# Nanobody variants against an archaeal SCP2 domain-containing protein

The target is an SCP2 domain-containing protein from Archaea.

Target sequence: MNLKNFLITLMSISLSEKSKKYVEKNKISKLFIDIKFFEETCTQIYEPFISIITNNDLKNWEKNEKVSMKNLTLYISDSFLKIFGKLDEYQLEIGGFLKKILILTNVEPIIKNICKTN

Starting nanobody, numbered sequentially along the chain: QVQLVESGGGLVQAEGSLRLSCLVSGDDPDPYYLGWYRQAPGKQREFVARISSYDRTIYADSVRGRFTISKDNSKKTLYLQMGSLQPEDTAVYYCRLISDGSYWGQGTQVTVSS

A model of the two together, with the target as the first chain:
Amino acid sequence: MNLKNFLITLMSISLSEKSKKYVEKNKISKLFIDIKFFEETCTQIYEPFISIITNNDLKNWEKNEKVSMKNLTLYISDSFLKIFGKLDEYQLEIGGFLKKILILTNVEPIIKNICKTN
Amino acid sequence: QVQLVESGGGLVQAEGSLRLSCLVSGDDPDPYYLGWYRQAPGKQREFVARISSYDRTIYADSVRGRFTISKDNSKKTLYLQMGSLQPEDTAVYYCRLISDGSYWGQGTQVTVSS
Repeated sequence: MNLKNFLITLMSISLSEKSKKYVEKNKISKLFIDIKFFEETCTQIYEPFISIITNNDLKNWEKNEKVSMKNLTLYISDSFLKIFGKLDEYQLEIGGFLKKILILTNVEPIIKNICKTN
Repeated sequence: QVQLVESGGGLVQAEGSLRLSCLVSGDDPDPYYLGWYRQAPGKQREFVARISSYDRTIYADSVRGRFTISKDNSKKTLYLQMGSLQPEDTAVYYCRLISDGSYWGQGTQVTVSS
């Protein structure tokens, strides 16, 4: 097994046509893949969250797991890796409400009920 | 700043229907959950329904099958369609937006008479 081919097949990035145009129009080159945690009453939710890295100081990200394609690098948070693990593919799409945002479509939020059924 | 304004509350007979609206205004960078909560007299505020940036919906067990949450991005409006209303649904209903912070509306009264 060729080591380069093995590393390439571990992780990849897939952009929808909308997300590709969005990334190109906004000159986005670096994304941070993280989670948001919500807890209310009996419900805990771990939801994937993507933010745009606009600071070129990569010291903040050098220890993070990363996935690259031409002109785009994803930096993966430790929290994301702990909750969702390493993905074989990161599938990006456009979502949102008040404004367009990048979303991860191949990861389901994790929802935990920490109380009895209401 | 983000502002949330609920409307559509009122008095309705049991088994009736109401649609609540929540108009969202202001410059909000990244909303991840939009939701409805309610508070009956003498009770704690409780979760009713949520819709995420991924259009995933979650309902409290007490309203599943009777209530439908939805959004209209072009109108910047969140909706709660409430059907088969019962007296126990009487409460002040609050709209909530969760992004980097958490924003609440002023609430709209829903009263269901038997």

All structures and binding effects described here are predicted by computation; none is measured in a laboratory.

## Round 1: P29T

The CDR1 swap P29T is predicted to leave the stability of the complex about the same. Proline only grazes target K99, and threonine only grazes target L98, so neither appears to contribute much. The starting nanobody remains the working design.

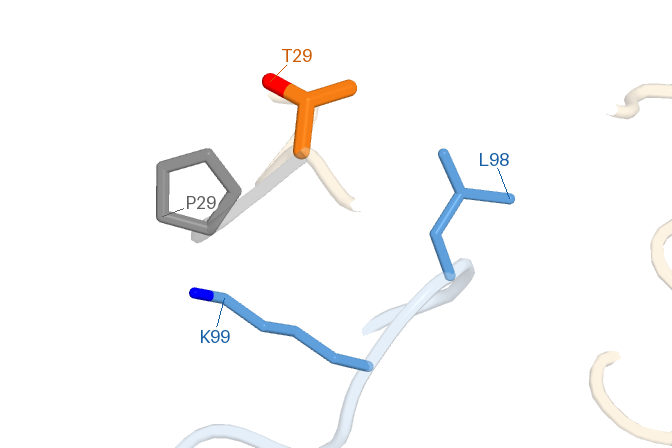
P29T near target L98 and K99, with the old side chain in gray, the new one in orange and target residues in blue. Each close-up shows one of several predicted models, with close polar atoms joined by dashes; the text follows the consensus of the predictions, so the two can differ.

## Round 2: Y32F

Y32F, also in CDR1, has no clear predicted effect on stability and is not kept. The tyrosine lies against target K36, F49 and I101. The variant cannot be placed reliably on the target, so the structural effect of removing the hydroxyl is uncertain.

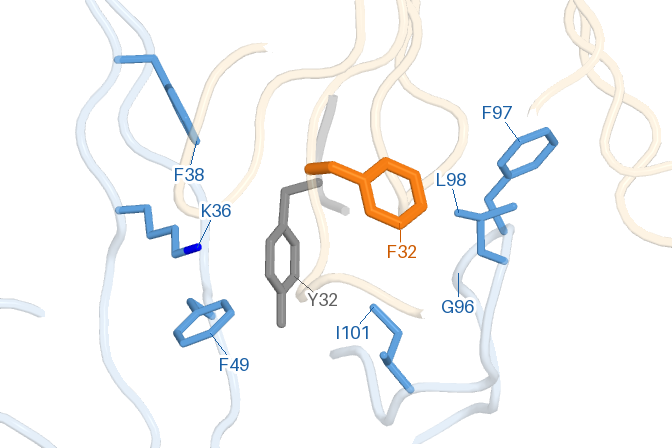
Y32F with nearby target residues, including K36, F49 and I101.

## Round 3: L34M and S53A

Together, L34M in CDR1 and S53A in CDR2 are predicted neither to stabilize nor to destabilize the complex. Methionine meets target F97 as leucine does. Where serine makes only glancing contacts, alanine rests on target I101 and forms a main-chain hydrogen bond with target G96. Binder D30 gains contact with target K99, but binder V24 loses target F97. Neither swap is retained.

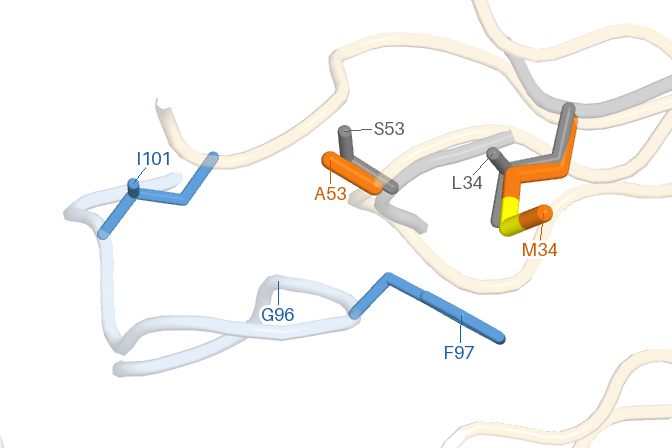
S53A and L34M beside target G96, F97 and I101.

## Round 4: S52D, Y54D and I98K

Combining S52D and Y54D in CDR2 with I98K in CDR3 is predicted to destabilize the complex, and all three are dropped. In the working design, binder S52 brushes target E47, and binder I98 contacts target F38. Binder Y54 lies against target E47 and I103 and hydrogen-bonds to the backbone of target P48. The variant has no dependable binding geometry. Two new carboxylates near target E47 could be repelled, but no single swap can be blamed.

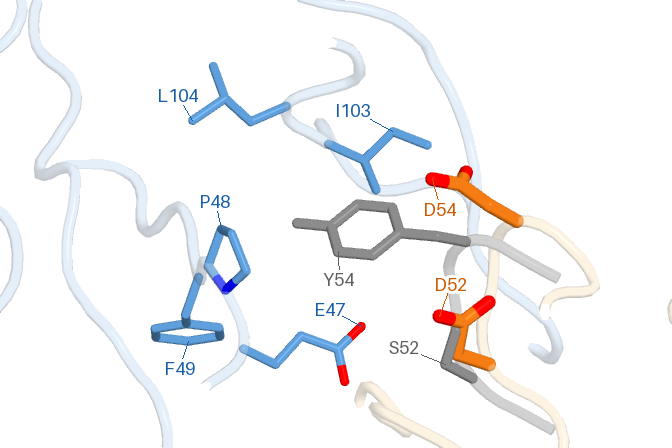
Y54D and S52D, overlaid on the working design's pose, near target E47, P48 and I103.

## Round 5: D28Y and Y54N

Predicted stability changes little with D28Y in CDR1 and Y54N in CDR2. Binder Y28 turns glancing contacts into packing against target L98 and a backbone hydrogen bond to target K99. The smaller N54 keeps target I103 but gives up target E47 and P48, and binder Y33 loses its hydrogen bond to target E47. Gains, including some new packing elsewhere, may offset these losses. The working design stands.

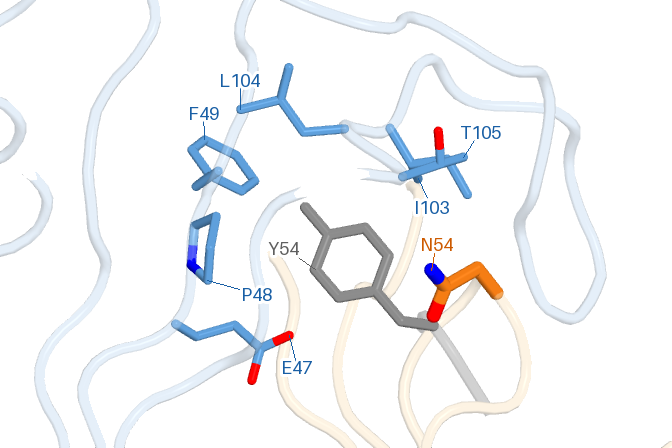
Y54N among target residues including E47, P48 and I103.

## Round 6: S99P

The CDR3 swap S99P is predicted to be neutral and is set aside. Serine has no persistent target contact, and proline just reaches target F38. Binder D30 and S53 pick up target K99 and I101, respectively, while binder R56 loses target P109, with no evident net benefit.

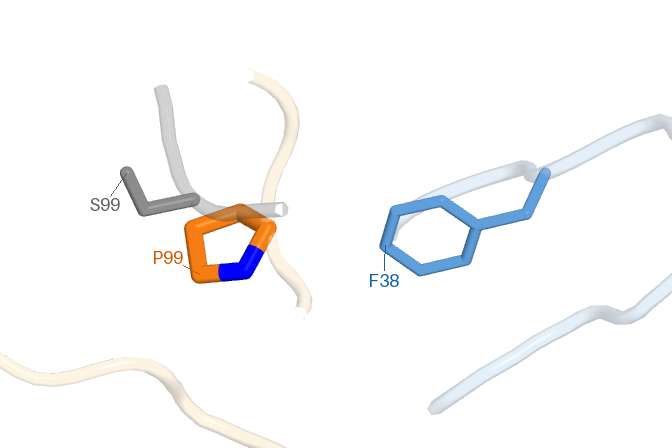
S99P beside target F38.

## Round 7: D100G

With D100G in CDR3, the complex is predicted to be about as stable as before. Neither residue engages the target steadily, which may explain the indifference. Binder Y33 loses its hydrogen bond to target E47 at no apparent cost. The working design keeps D100.

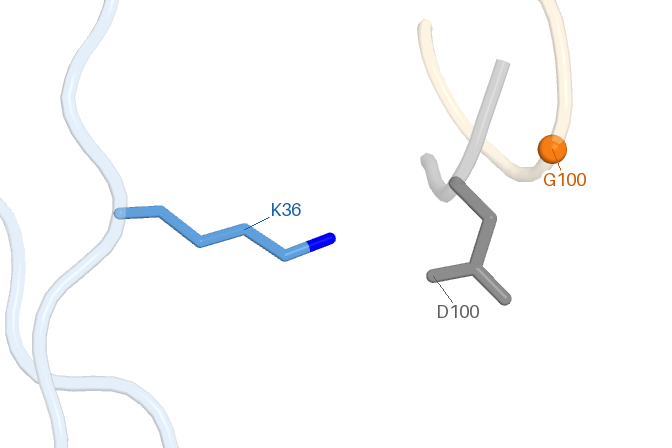
D100G with target K36.

## Round 8: Y32H and S99E

Pairing Y32H in CDR1 with S99E in CDR3 makes little difference to predicted stability. Histidine preserves the ring's contacts with target K36 and F49, though not I101, and binder R56 gains target T105. The glutamate only skims target K36, forming no salt bridge despite the opposite charges. Neither swap is carried forward.

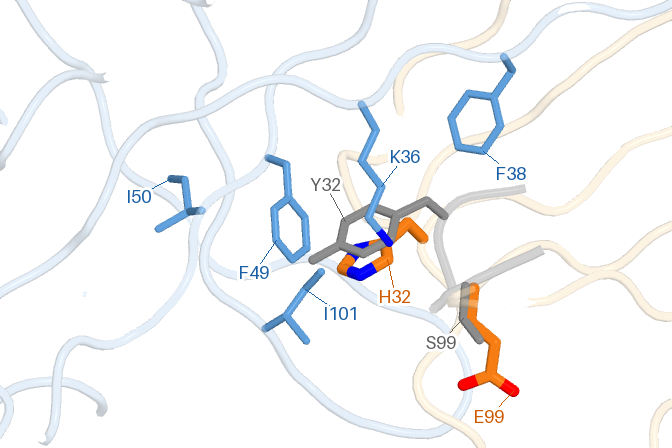
Y32H and S99E near target K36, F38, F49 and I101.

## Round 9: S99H

S99H in CDR3 is predicted to leave stability essentially unchanged and is not adopted. Like serine, histidine finds no lasting partner, although binder D30 gains contact with target K99. All three replacements suggest that binder position 99 is peripheral.

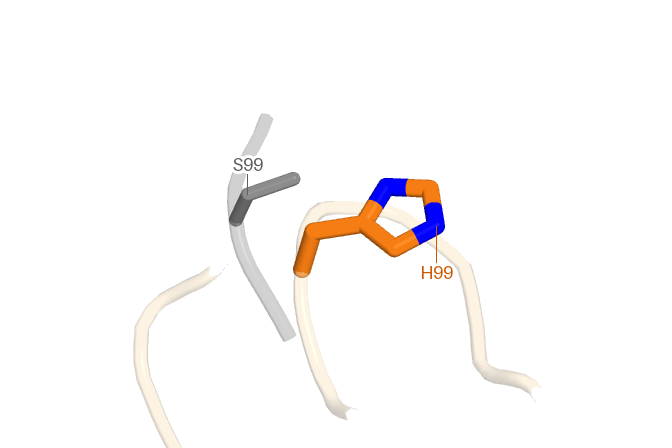
S99H, with no target residue close enough to be drawn.

## Round 10: Y54D and R56S

The CDR2 swaps Y54D and R56S are predicted to destabilize the complex and are discarded. They remove the ring that meets target E47 and I103, along with the arginine that pairs with target E108 and touches target P109. The variant's placement is too uncertain to assign new contacts. Y54D is shared with round 4, whereas uncharged asparagine is tolerated in round 5, suggesting that negative charge suits this position poorly.

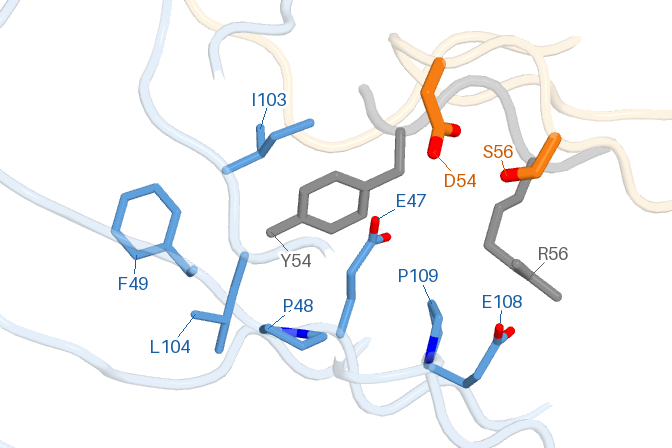
Y54D and R56S, overlaid on the working design's pose, near target E47, I103, E108 and P109.

## Round 11: S52N

No appreciable change in stability is predicted for S52N in CDR2. Both small polar side chains sit at the limit of contact with target E47. Scattered gains, such as binder Q44 against target T41, accompany the loss of binder Y33's hydrogen bond to target E47 and binder R56's contact with target P109. The starting nanobody is still the working design.

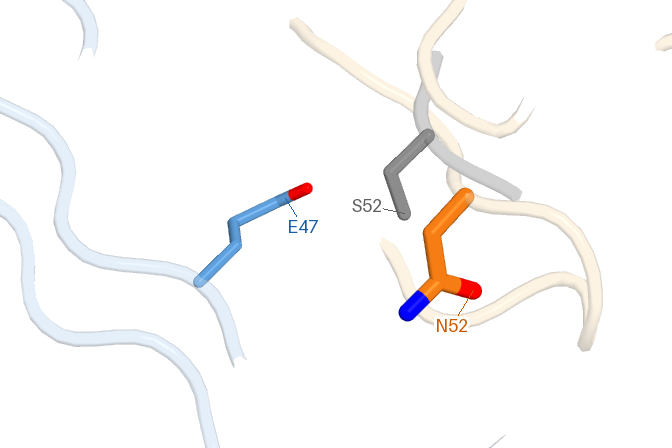
S52N beside target E47.

## Round 12: P29Q, R56E and I98D

P29Q in CDR1, R56E in CDR2 and I98D in CDR3 are together predicted to stabilize the complex, and this variant becomes the working design.

The swapped residues' own contacts do not explain the gain. Binder Q29 only grazes target L98, and binder D98 loses isoleucine's contact with target F38. Binder E56 still touches target P109 but replaces a salt bridge to target E108 with a close approach of like charges. Binder Y33 and R96 also release target E47 and E40, respectively.

The benefit may arise in CDR1, where D28 gains a backbone hydrogen bond to target K99, and D30 settles against target G96 and hydrogen-bonds to the backbone of target F97. No individual swap can be credited.

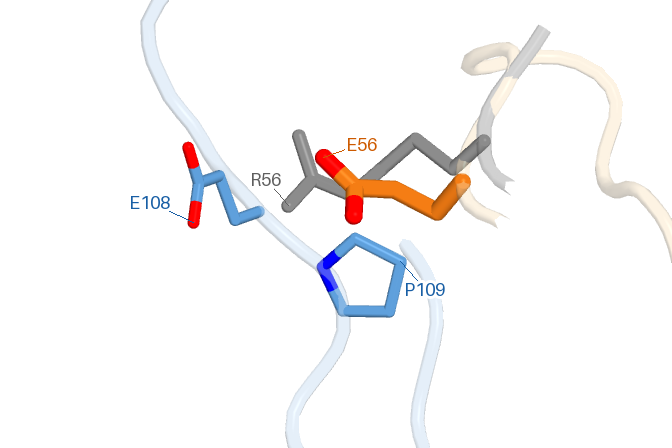
R56E beside target E108 and P109.

## Round 13: E56K and R96L

Introducing E56K in CDR2 and R96L in CDR3 is predicted to destabilize the complex. Lysine removes the like-charge pairing but scarcely reaches target E108 and loses target P109. Leucine gains contact with target F38. The nanobody also shifts, adding contacts through its Y33 and Y37 while losing the CDR1 contacts gained in round 12. That loss may outweigh the gains, and both swaps are rejected.

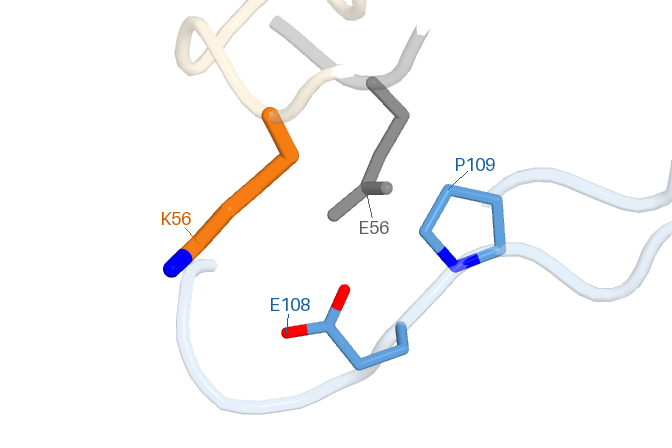
E56K beside target E108 and P109.

## Round 14: D28Q

On its own, the CDR1 swap D28Q is predicted to destabilize the complex, so D28 stays. The backbone hydrogen bond to target K99 gives way to a marginal contact. Tyrosine supports such a bond and is tolerated in round 5, so loop geometry may matter more here than charge.

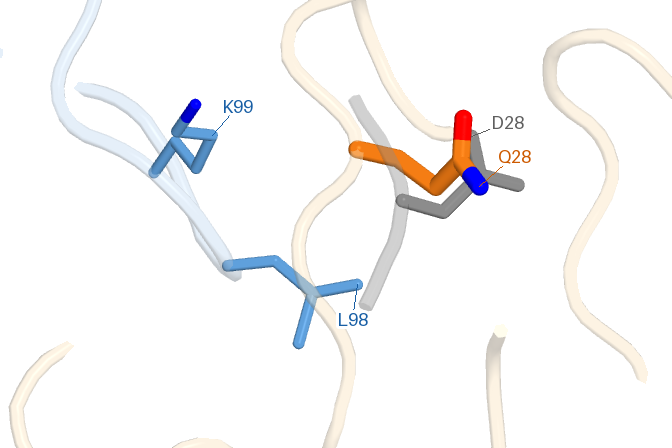
D28Q near target L98 and K99.

## Round 15: R50M and S102D

R50M in CDR2 with S102D in CDR3 is predicted to stabilize the complex, and both enter the working design. Before the swap, binder R50 contacts target F38 and I45 and forms a salt bridge with target E47. Methionine keeps only target F38, whose backbone gains a hydrogen bond from binder Y33. Binder position 102 has no steady contact in either form. An uncharged side chain may be easier to bury on this partly hydrophobic surface, although neither swap is tested alone.

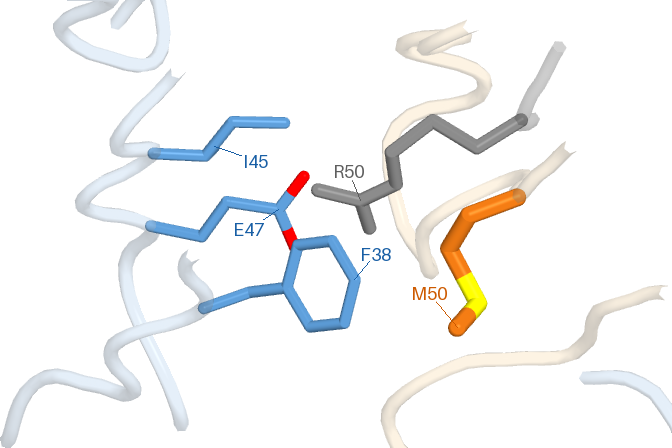
R50M with target F38, I45 and E47.

## Round 16: L34D

The CDR1 swap L34D is predicted to destabilize the complex severely and is not kept. Aspartate still touches target F97, but a carboxylate is a poor partner for a nonpolar ring and is costly to bury. Binder Y33 and Y37 lose their hydrogen bonds to target F38 and E40, respectively, and binder D30 loses target I101. Given the tolerance of methionine in round 3, the position appears to need a hydrophobic side chain.

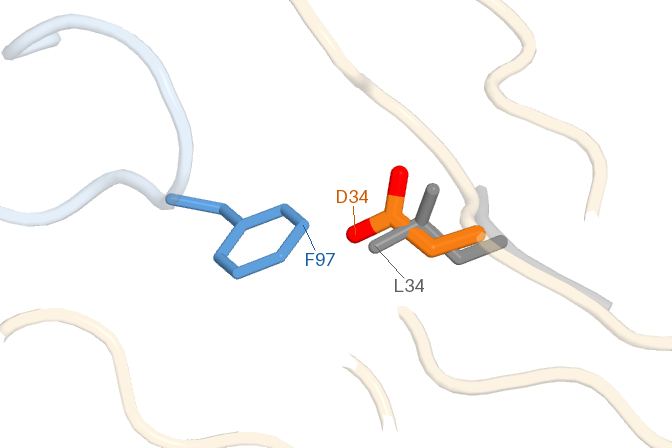
L34D beside target F97.

## Round 17: Y33K

Y33K in CDR1 is predicted to stabilize the complex and joins the working design. Tyrosine lies against target F37 and F38 and hydrogen-bonds to the latter's backbone. Lysine retains the packing against target F38 and adds a salt bridge to target E40. Its hydrocarbon stem and charged tip plausibly match these neighboring aromatic and acidic residues. Binder Y32 also gains target F38, and binder M50 gains target E40, while binder I58 loses target F38.

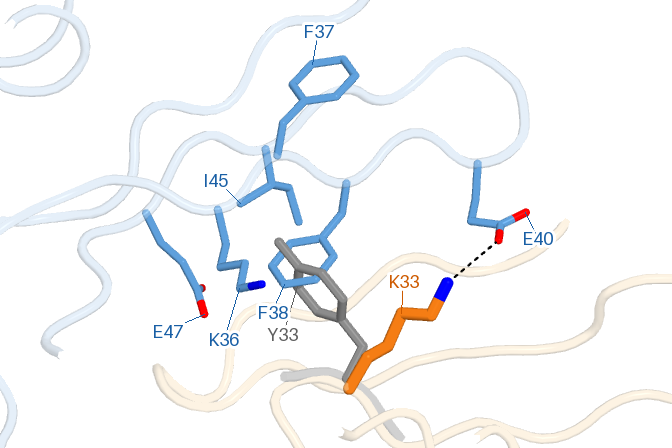
Y33K among target residues including F37, F38 and E40.

## Round 18: Y32F, K33L and M50R

The combination of Y32F and K33L in CDR1 with M50R in CDR2 is predicted to destabilize the complex. Binder F32 keeps target K36 and F38 and adds target F49. Binder L33 holds target F38 but cannot form a salt bridge with target E40, which pairs with binder R50 instead. Arginine there may be a poor substitute for lysine at 33, though the three effects cannot be separated. The working design is unchanged.

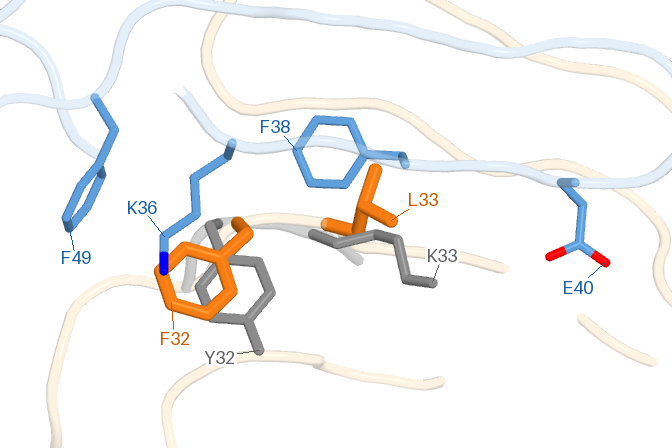
Y32F and K33L with target K36, F38, E40 and F49.

## Round 19: Q29V and M50R

Q29V in CDR1 plus M50R in CDR2 is predicted to destabilize the complex strongly, and neither is retained. Binder position 29 stays at the fringe of the interface. Binder R50 forms a salt bridge with target E40, but binder D30 loses its contacts with target G96 and F97, including the backbone hydrogen bond. Rounds 15 and 18 also point against arginine at 50, although valine could itself disturb the adjacent D30.

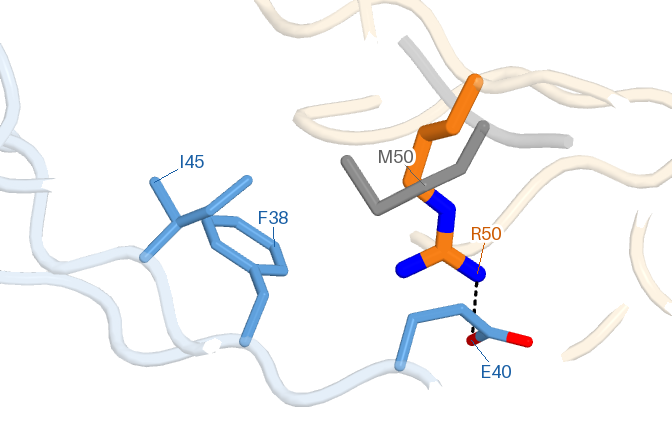
M50R with target F38, E40 and I45.

## Final design

The best design overall is the one from round 17, carrying P29Q, Y33K, R50M, R56E, I98D and S102D. It is predicted to form a far more stable complex than the starting nanobody, and its interface is modelled with confidence.

Final sequence: QVQLVESGGGLVQAEGSLRLSCLVSGDDQDPYKLGWYRQAPGKQREFVAMISSYDETIYADSVRGRFTISKDNSKKTLYLQMGSLQPEDTAVYYCRLDSDGDYWGQGTQVTVSS

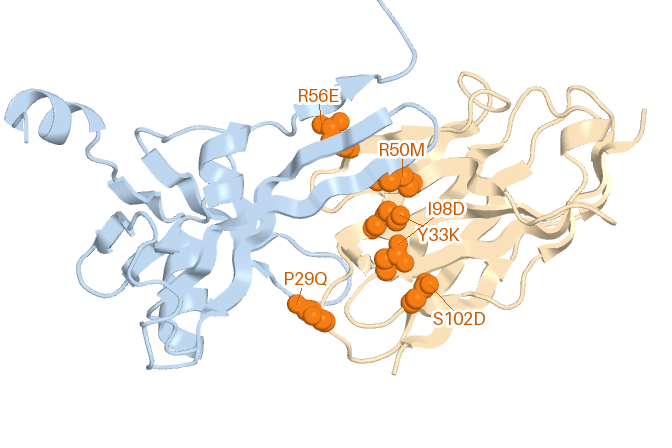
The whole final complex, with the target in pale blue, the binder in pale orange and side chains that differ from the start as orange spheres.

## What the target wants from a binder

The predictions favor a binder that covers two regions. At the target's G96–K99 loop, binder V24, P31 and L34 supply nonpolar packing around target F97 and L98, supported by framework K71, N73 and K76. Binder D30 hydrogen-bonds to the loop's backbone. Position 34 is best kept hydrophobic, and position 28 favors aspartate over glutamine.

On the target's strands, the predictions favor lysine at binder position 33 to span target F38 and E40, with methionine at 50 and binder Y37 hydrogen-bonding to target E40. A ring at binder position 32 suits target K36. Binder Y54, E56 and I58 cover the surface around target I45, E47 and P109.

The predictions argue against aspartate at binder position 34 and, less directly, against aspartate at 54 or a return to arginine at 50. Swaps at 99 and 100 offer little. An added salt bridge or hydrophobic contact is not expected to help if CDR1 loses its hold on the target loop.